# Substitutions in a minibinder against a Caudoviricetes hydrolase

The target was a hydrolase from Caudoviricetes.

Target sequence: MPPSKKKQKLESDFKSDTLQEIRDRLPGCEILHNDANYIQGIPDTLVVYGPNYGFLEFKRATGAAKQANQEWYIDKFNKMSYASFIQPENKEAVLNELQSALSHPRDTCAPKR

Starting minibinder, 75 residues: QESLLERLSRVFRRNGFRVREVPPPPGEPNVDRVAVAEFGRKRFTLKQDKHNRNALYLIIRGPQGDEALPVTAIQ

In silico complex, binder last:
Amino acid sequence: MPPSKKKQKLESDFKSDTLQEIRDRLPGCEILHNDANYIQGIPDTLVVYGPNYGFLEFKRATGAAKQANQEWYIDKFNKMSYASFIQPENKEAVLNELQSALSHPRDTCAPKR
Amino acid sequence: QESLLERLSRVFRRNGFRVREVPPPPGEPNVDRVAVAEFGRKRFTLKQDKHNRNALYLIIRGPQGDEALPVTAIQ
């Protein structure tokens, strides 16, 4: 079996590597960590790029359960802009969608005021 | 050196937002600076944490009201 140290670092490395790839795809973006200790279920990551933003909730490849409030927040923020769960199995698709949404704003607001 | 509020304000201005600093609310003693960034219908309010310049409350305008998020910059 691979050393347990490698598996522990892989989980941290996935998020760190993904954040670096976001910076490469969206030069000049700002990446913010949302503090879930104050609001349970909010997406843990916010990416700001120009006038646009997107939310990501990082999930482990081992199938960490989605909390109902996480799904609610992802749905809520998708109505405002882009939001998604991200894990190794969907990383490439999600990053493509994020890059597209932040480069070309989605027309996803609920009724135009 | 540079606070998160200052970094985000610069990012927003660079991208066409009008950013103005306003007086902090008296009922929020842990907030020492507040900035409002607007671009069309998009609005962010940045409330800087007095004790951690890498943290702020980000208020994002949504279709059913504002959403307040405690955020920090990721290094």

All structures and binding outcomes described here were computed, and none was checked by experiment.

## The binder's last three strands and adjoining loops

The first variant carried I60->M in the binder's fourth strand and was a poorer predicted binder than its parent, the best design so far. Isoleucine had rested against target Y53, F55 and M80, whereas methionine reached the two aromatic rings but not M80. Both side chains are hydrophobic, so the difference may have been one of shape, with the compact, branched isoleucine fitting better than a flexible chain. The parent kept I60.

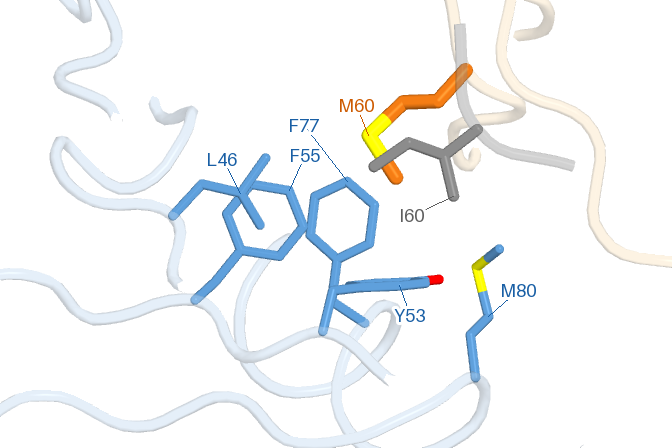
I60->M beside target Y53, F55 and M80, with the old side chain in gray, the new one in orange and the target's residues in blue. Throughout, dashed lines are the polar contacts of just the one model drawn; a bond that most other predictions lack is treated as absent in the text.

With two loop substitutions, Q64->R and I74->R, predicted affinity decreased. Binder Q64 had made no lasting contact with the target, while I74 had lain against target L32 and H33. The variant could not be placed reliably on the target. A long, charged arginine may have suited that partly hydrophobic spot badly, but its effect could not be separated from that of R64, and both were dropped.

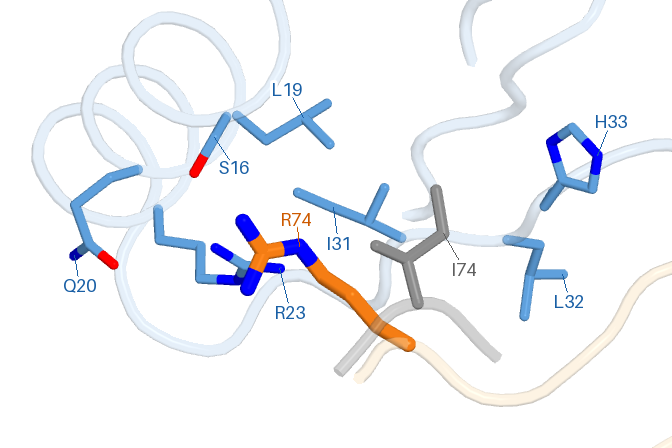
I74->R near target L19, I31, L32 and H33, with the variant superimposed on the parent's pose.

The pair R41->G and E67->A sent computed binding sharply down and left the binder's position uncertain. Binder R41, in a loop, had no consistent partner on the target. E67, in the fifth strand, had formed a salt bridge with target K76 and leaned against K76 and F77. Alanine cannot pair with a charge, which made E67->A the likelier cause, although glycine might also have loosened the loop. Neither was kept.

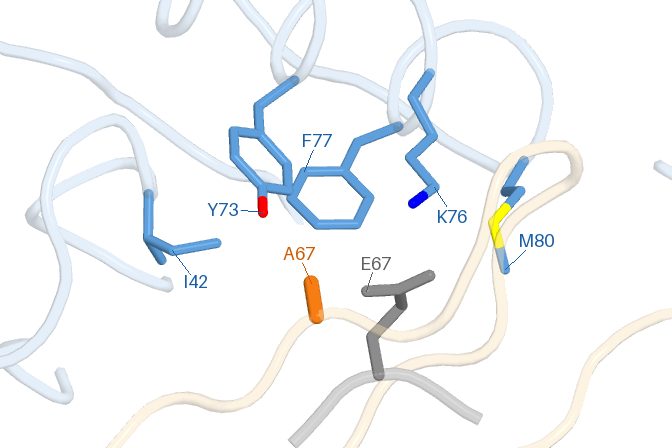
E67->A facing target K76, F77 and M80.

When the third strand received F44->H, the modelled interface deteriorated. The binder's phenylalanine had lain against target Y53, and with histidine no dependable binding arrangement emerged. Histidine keeps a flat ring but is smaller and more polar, so the result suggested that Y53 needed a hydrophobic partner. F44 stayed.

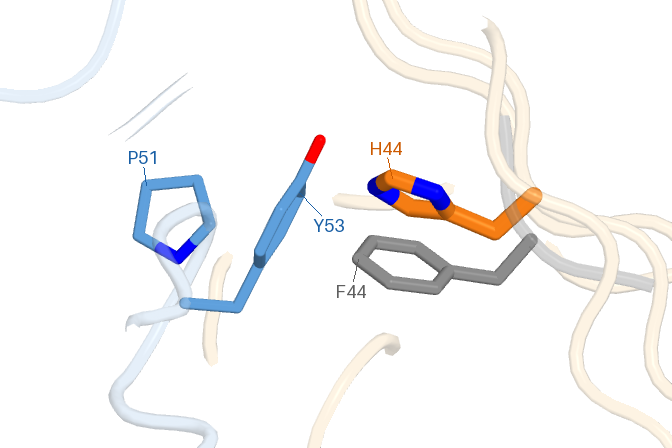
F44->H next to target P51 and Y53.

A variant combining R61->P and E67->Y was less likely to bind, by the model, and its placement was again unreliable. Binder R61 had only grazed target M80, but proline lacks a backbone NH and could have disturbed the fourth strand. Tyrosine at 67 offered bulk without the negative charge that had paired with target K76. Either substitution could have been responsible, and the starting design remained the parent.

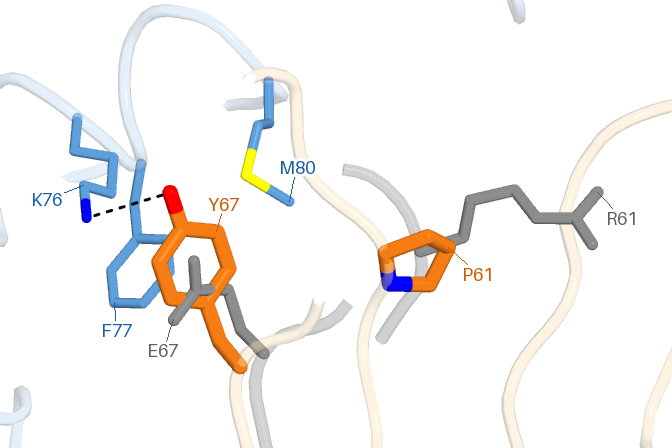
R61->P and E67->Y near target K76, F77 and M80.

## The first helix and the binder's periphery

With V11->R in the first helix and A68->T in the fifth strand, predicted affinity increased. Neither original residue had engaged the target consistently. The long arginine formed a salt bridge with target E30 and hydrogen bonds to the backbone of G28 and C29, while threonine merely brushed target I39. Elsewhere, binder L4 settled against target E30, though binder F39 lost touch with target P51, and binder I60 with target F55.

Arginine suits a site where an acidic side chain lies beside exposed backbone carbonyls, because it can donate hydrogen bonds to both. The contacts therefore pointed to R11, although neither substitution was tested alone. Both passed into the new parent.

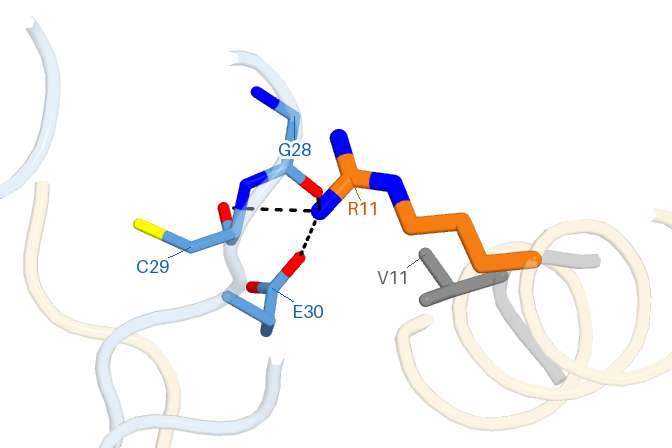
V11->R beside target G28, C29 and E30.

The single substitution F39->M, in the second strand, gave a better predicted binder. Phenylalanine had no regular contact in this parent, whereas methionine lay against target P51. Binder K42 also came to rest on P51, while binder E67 lost its packing against target K76 but retained the salt bridge. A flexible side chain may have settled beside the proline more easily than a rigid ring, though this small contact was an uncertain explanation. M39 was carried forward.

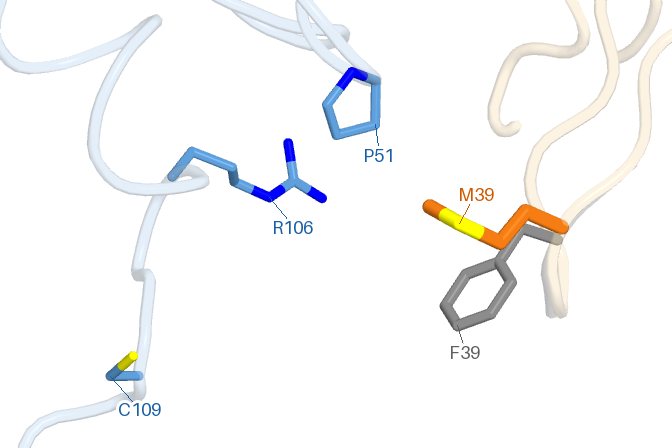
F39->M near target P51, R106 and C109.

Introducing K42->R and I74->V together left computed binding about where it was. In the third strand, the binder's arginine retained lysine's packing against target P51 and its hydrogen bond to N52. It gave up the bond to the P51 backbone and made new ones to target T108 and the backbone of R106. At binder position 74, the shorter valine no longer reached target L19, but kept the backbone hydrogen bond with I31 and the packing against I31, L32 and H33. The exchanges brought no net gain, and the parent was retained.

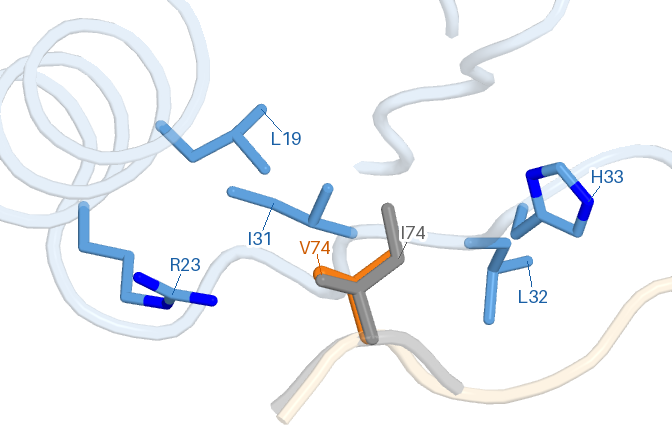
I74->V among target L19, R23, I31, L32 and H33.

I74->T likewise made little difference to predicted affinity. Threonine resembles valine in shape but bears a hydroxyl, and it touched only target H33. The packing against L19, I31 and L32 disappeared, as did the backbone hydrogen bond with I31. That these losses cost so little suggested that this residue, next to the binder's C terminus, contributed less than its contacts implied. The parent kept isoleucine.

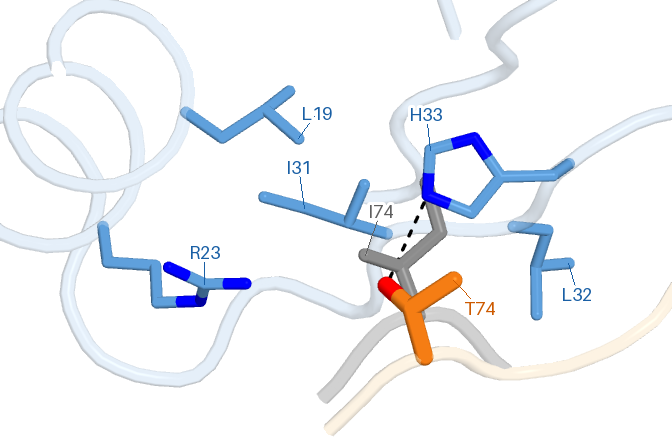
I74->T with target L19, R23, I31, L32 and H33.

After R7->E in the first helix and F17->D in the following loop, the variant was about as likely to bind as the parent, by the model. Binder position 7 lost its salt bridge with target E30, and position 17 went from resting on target P51 to skimming G50. Nearby contacts rearranged: binder L8 moved from target E30 to L32, which binder L4 left. Binder R11 lost its bond to the target C29 backbone but packed against E30, and binder N15 bonded to the target G28 backbone. These adjustments may have offset the losses. Neither substitution was adopted.

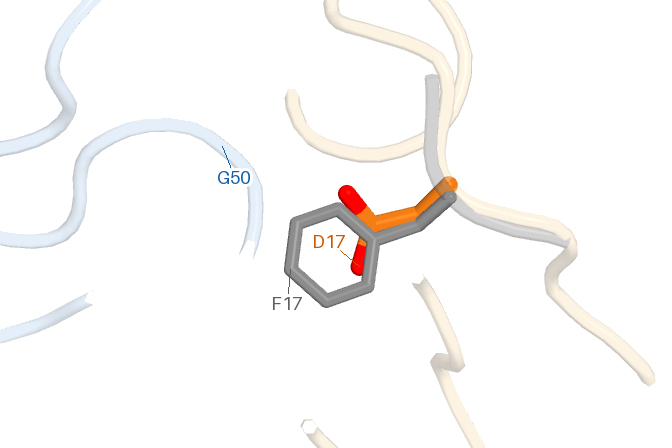
F17->D near target G50, with the parent superimposed on the variant's pose.

## The fifth strand and the rest of the sheet

The substitutions F44->G and T68->S produced a much poorer predicted binder, with no trustworthy placement on the target. Binder T68 had only just touched target I39, and serine removed a single methyl group. Glycine removed the whole ring that had met target Y53, and it also tends to destabilize strands. Since F44->H alone had lowered predicted affinity, position 44 was the more probable cause. Both substitutions were discarded.

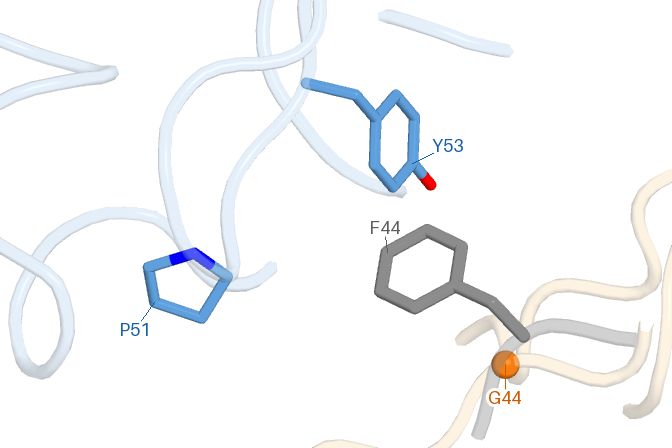
F44->G beside target P51 and Y53.

Tested on its own, E67->A made the modelled interface deteriorate markedly. In this parent, the glutamate had formed its salt bridge with target K76 and lain against M80. Alanine lost both and touched target F77 instead, while binder K42 slipped off target P51. This variant isolated the importance of E67 and agreed with both earlier variants that had replaced it. A small hydrophobic contact apparently could not stand in for a long, acidic side chain facing the lysine, so E67 remained.

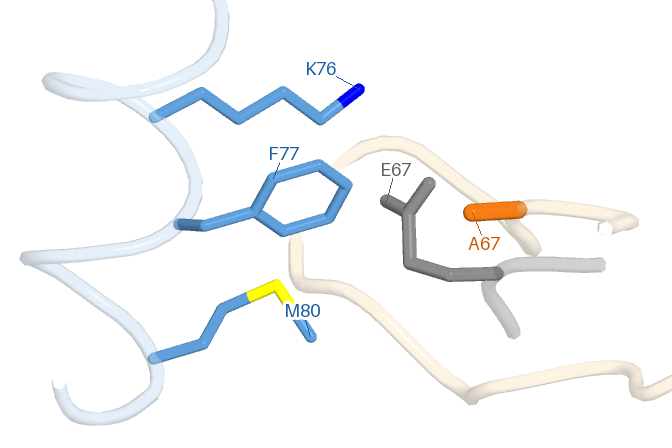
E67->A opposite target K76, F77 and M80.

With P70->A, further along the fifth strand, computed binding went up. Alanine preserved the backbone hydrogen bond with target D35 and the contact with Y38, losing only proline's packing against D35. Binder Y57 and T68 now also rested against target Y38, while binder M39 drew away from target P51. Proline restricts the backbone and often fits poorly in a strand, so its removal may have let this region settle more closely around Y38. The variant became the parent.

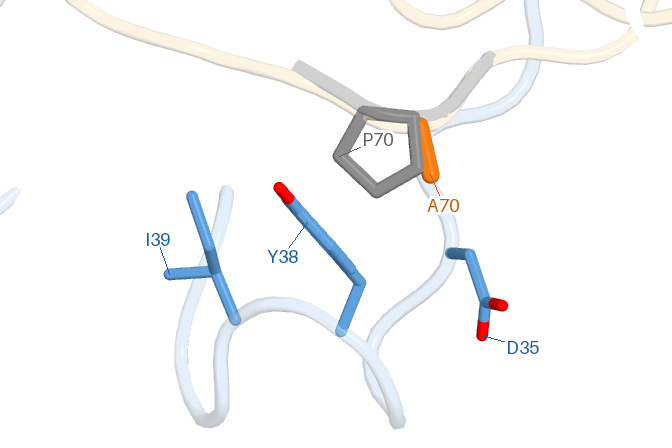
P70->A beside target D35, Y38 and I39.

Combining M39->D with I74->V left the modelled interface essentially unchanged in quality. Binder M39 now only grazed target P51, and aspartate did the same. Valine again kept its contacts with target I31, L32 and H33 while falling short of L19, and binder P63 lost contact with target M80. The tolerance of aspartate argued against a strict need for hydrophobic packing at position 39, leaving the earlier gain from methionine only partly explained. The parent was not replaced.

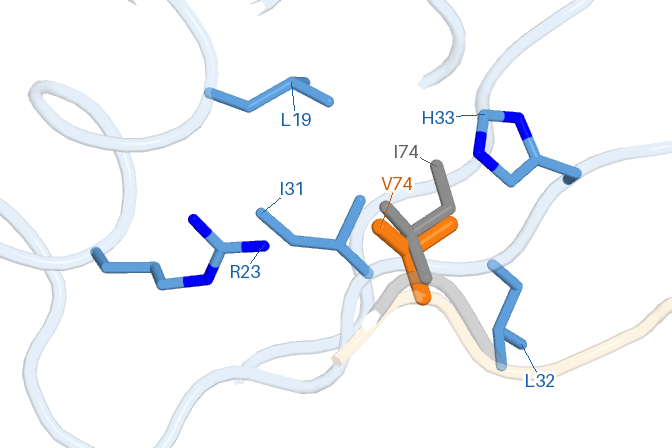
I74->V near target L19, R23, I31, L32 and H33.

The fifth-strand substitution T72->R gave neither a better nor a poorer predicted binder. Both residues made a backbone hydrogen bond with target H33, and arginine added no side-chain contact. Around target P51, binder M39 gained a contact and binder N15 lost one. Because position 72 engaged the target through its main chain, its side chain probably mattered little. Threonine was retained.

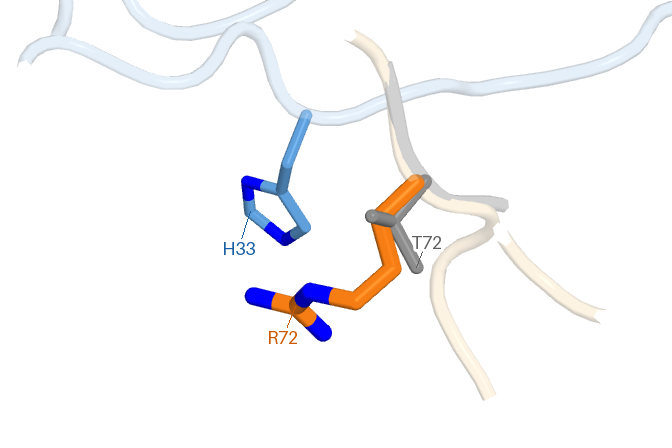
T72->R next to target H33.

When I74->V was made alone, predicted affinity held roughly steady. Valine preserved the backbone hydrogen bond with target I31 and the packing against I31, L32 and H33, but lost L19. Binder M39 regained target P51, and binder R11 lost its bond to the target G28 backbone. As in the paired variants, the extra reach of isoleucine seemed dispensable, and the parent stood.

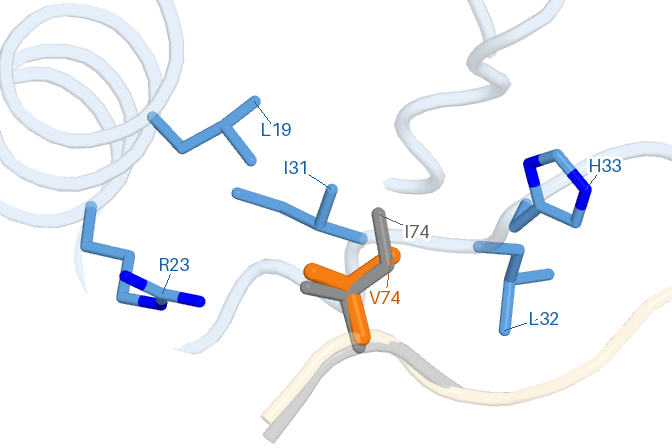
I74->V facing target L19, R23, I31, L32 and H33.

## The whole interface

The best design was the variant that introduced P70->A, which also carried V11->R, A68->T and F39->M. It was a far better predicted binder than the starting design, and its interface was modelled with confidence.

Final sequence: QESLLERLSRRFRRNGFRVREVPPPPGEPNVDRVAVAEMGRKRFTLKQDKHNRNALYLIIRGPQGDETLAVTAIQ

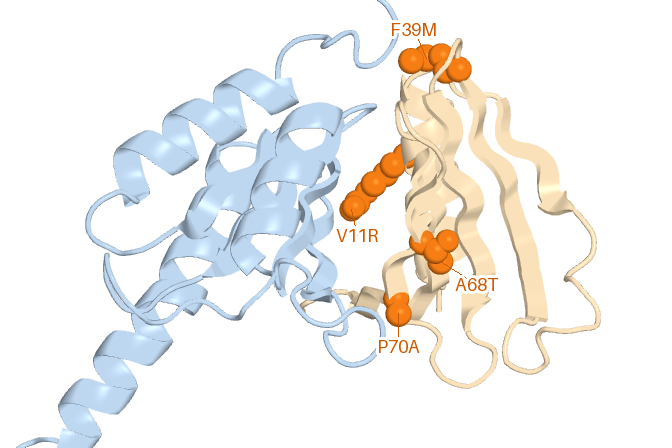
The final complex, with the target in pale blue, the binder in pale orange and the side chains that differ from the start as orange spheres.

The predictions favored a binder whose fifth strand paired with the target backbone, through binder A70 to target D35 and binder T72 to target H33. Alanine was preferred to proline at 70, where it joined binder Y57 and T68 around target Y38. Binder L69 against target I42 and F55, and binder V71 against target L32 and N34, supplied further packing, although neither was varied.

The clearest side-chain preferences were glutamate at binder position 67 facing target K76, phenylalanine at 44 against target Y53, and isoleucine at 60 against target Y53 and M80. Arginine at binder position 11, reaching target E30 and the neighboring backbone, was also favored, though only tested together with T68. Methionine did better than phenylalanine at 39, but that position, like 7, 17, 42, 72 and 74, accepted other residues with little predicted effect.

Above all, the predictions argued against removing the acidic side chain at 67, making 44 smaller or more polar, or exchanging the branched residue at 60 for methionine. Arginine at 64 or 74, glycine at 41, proline at 61 and serine at 68 remained suspect, each having appeared only in a pair that lowered computed binding.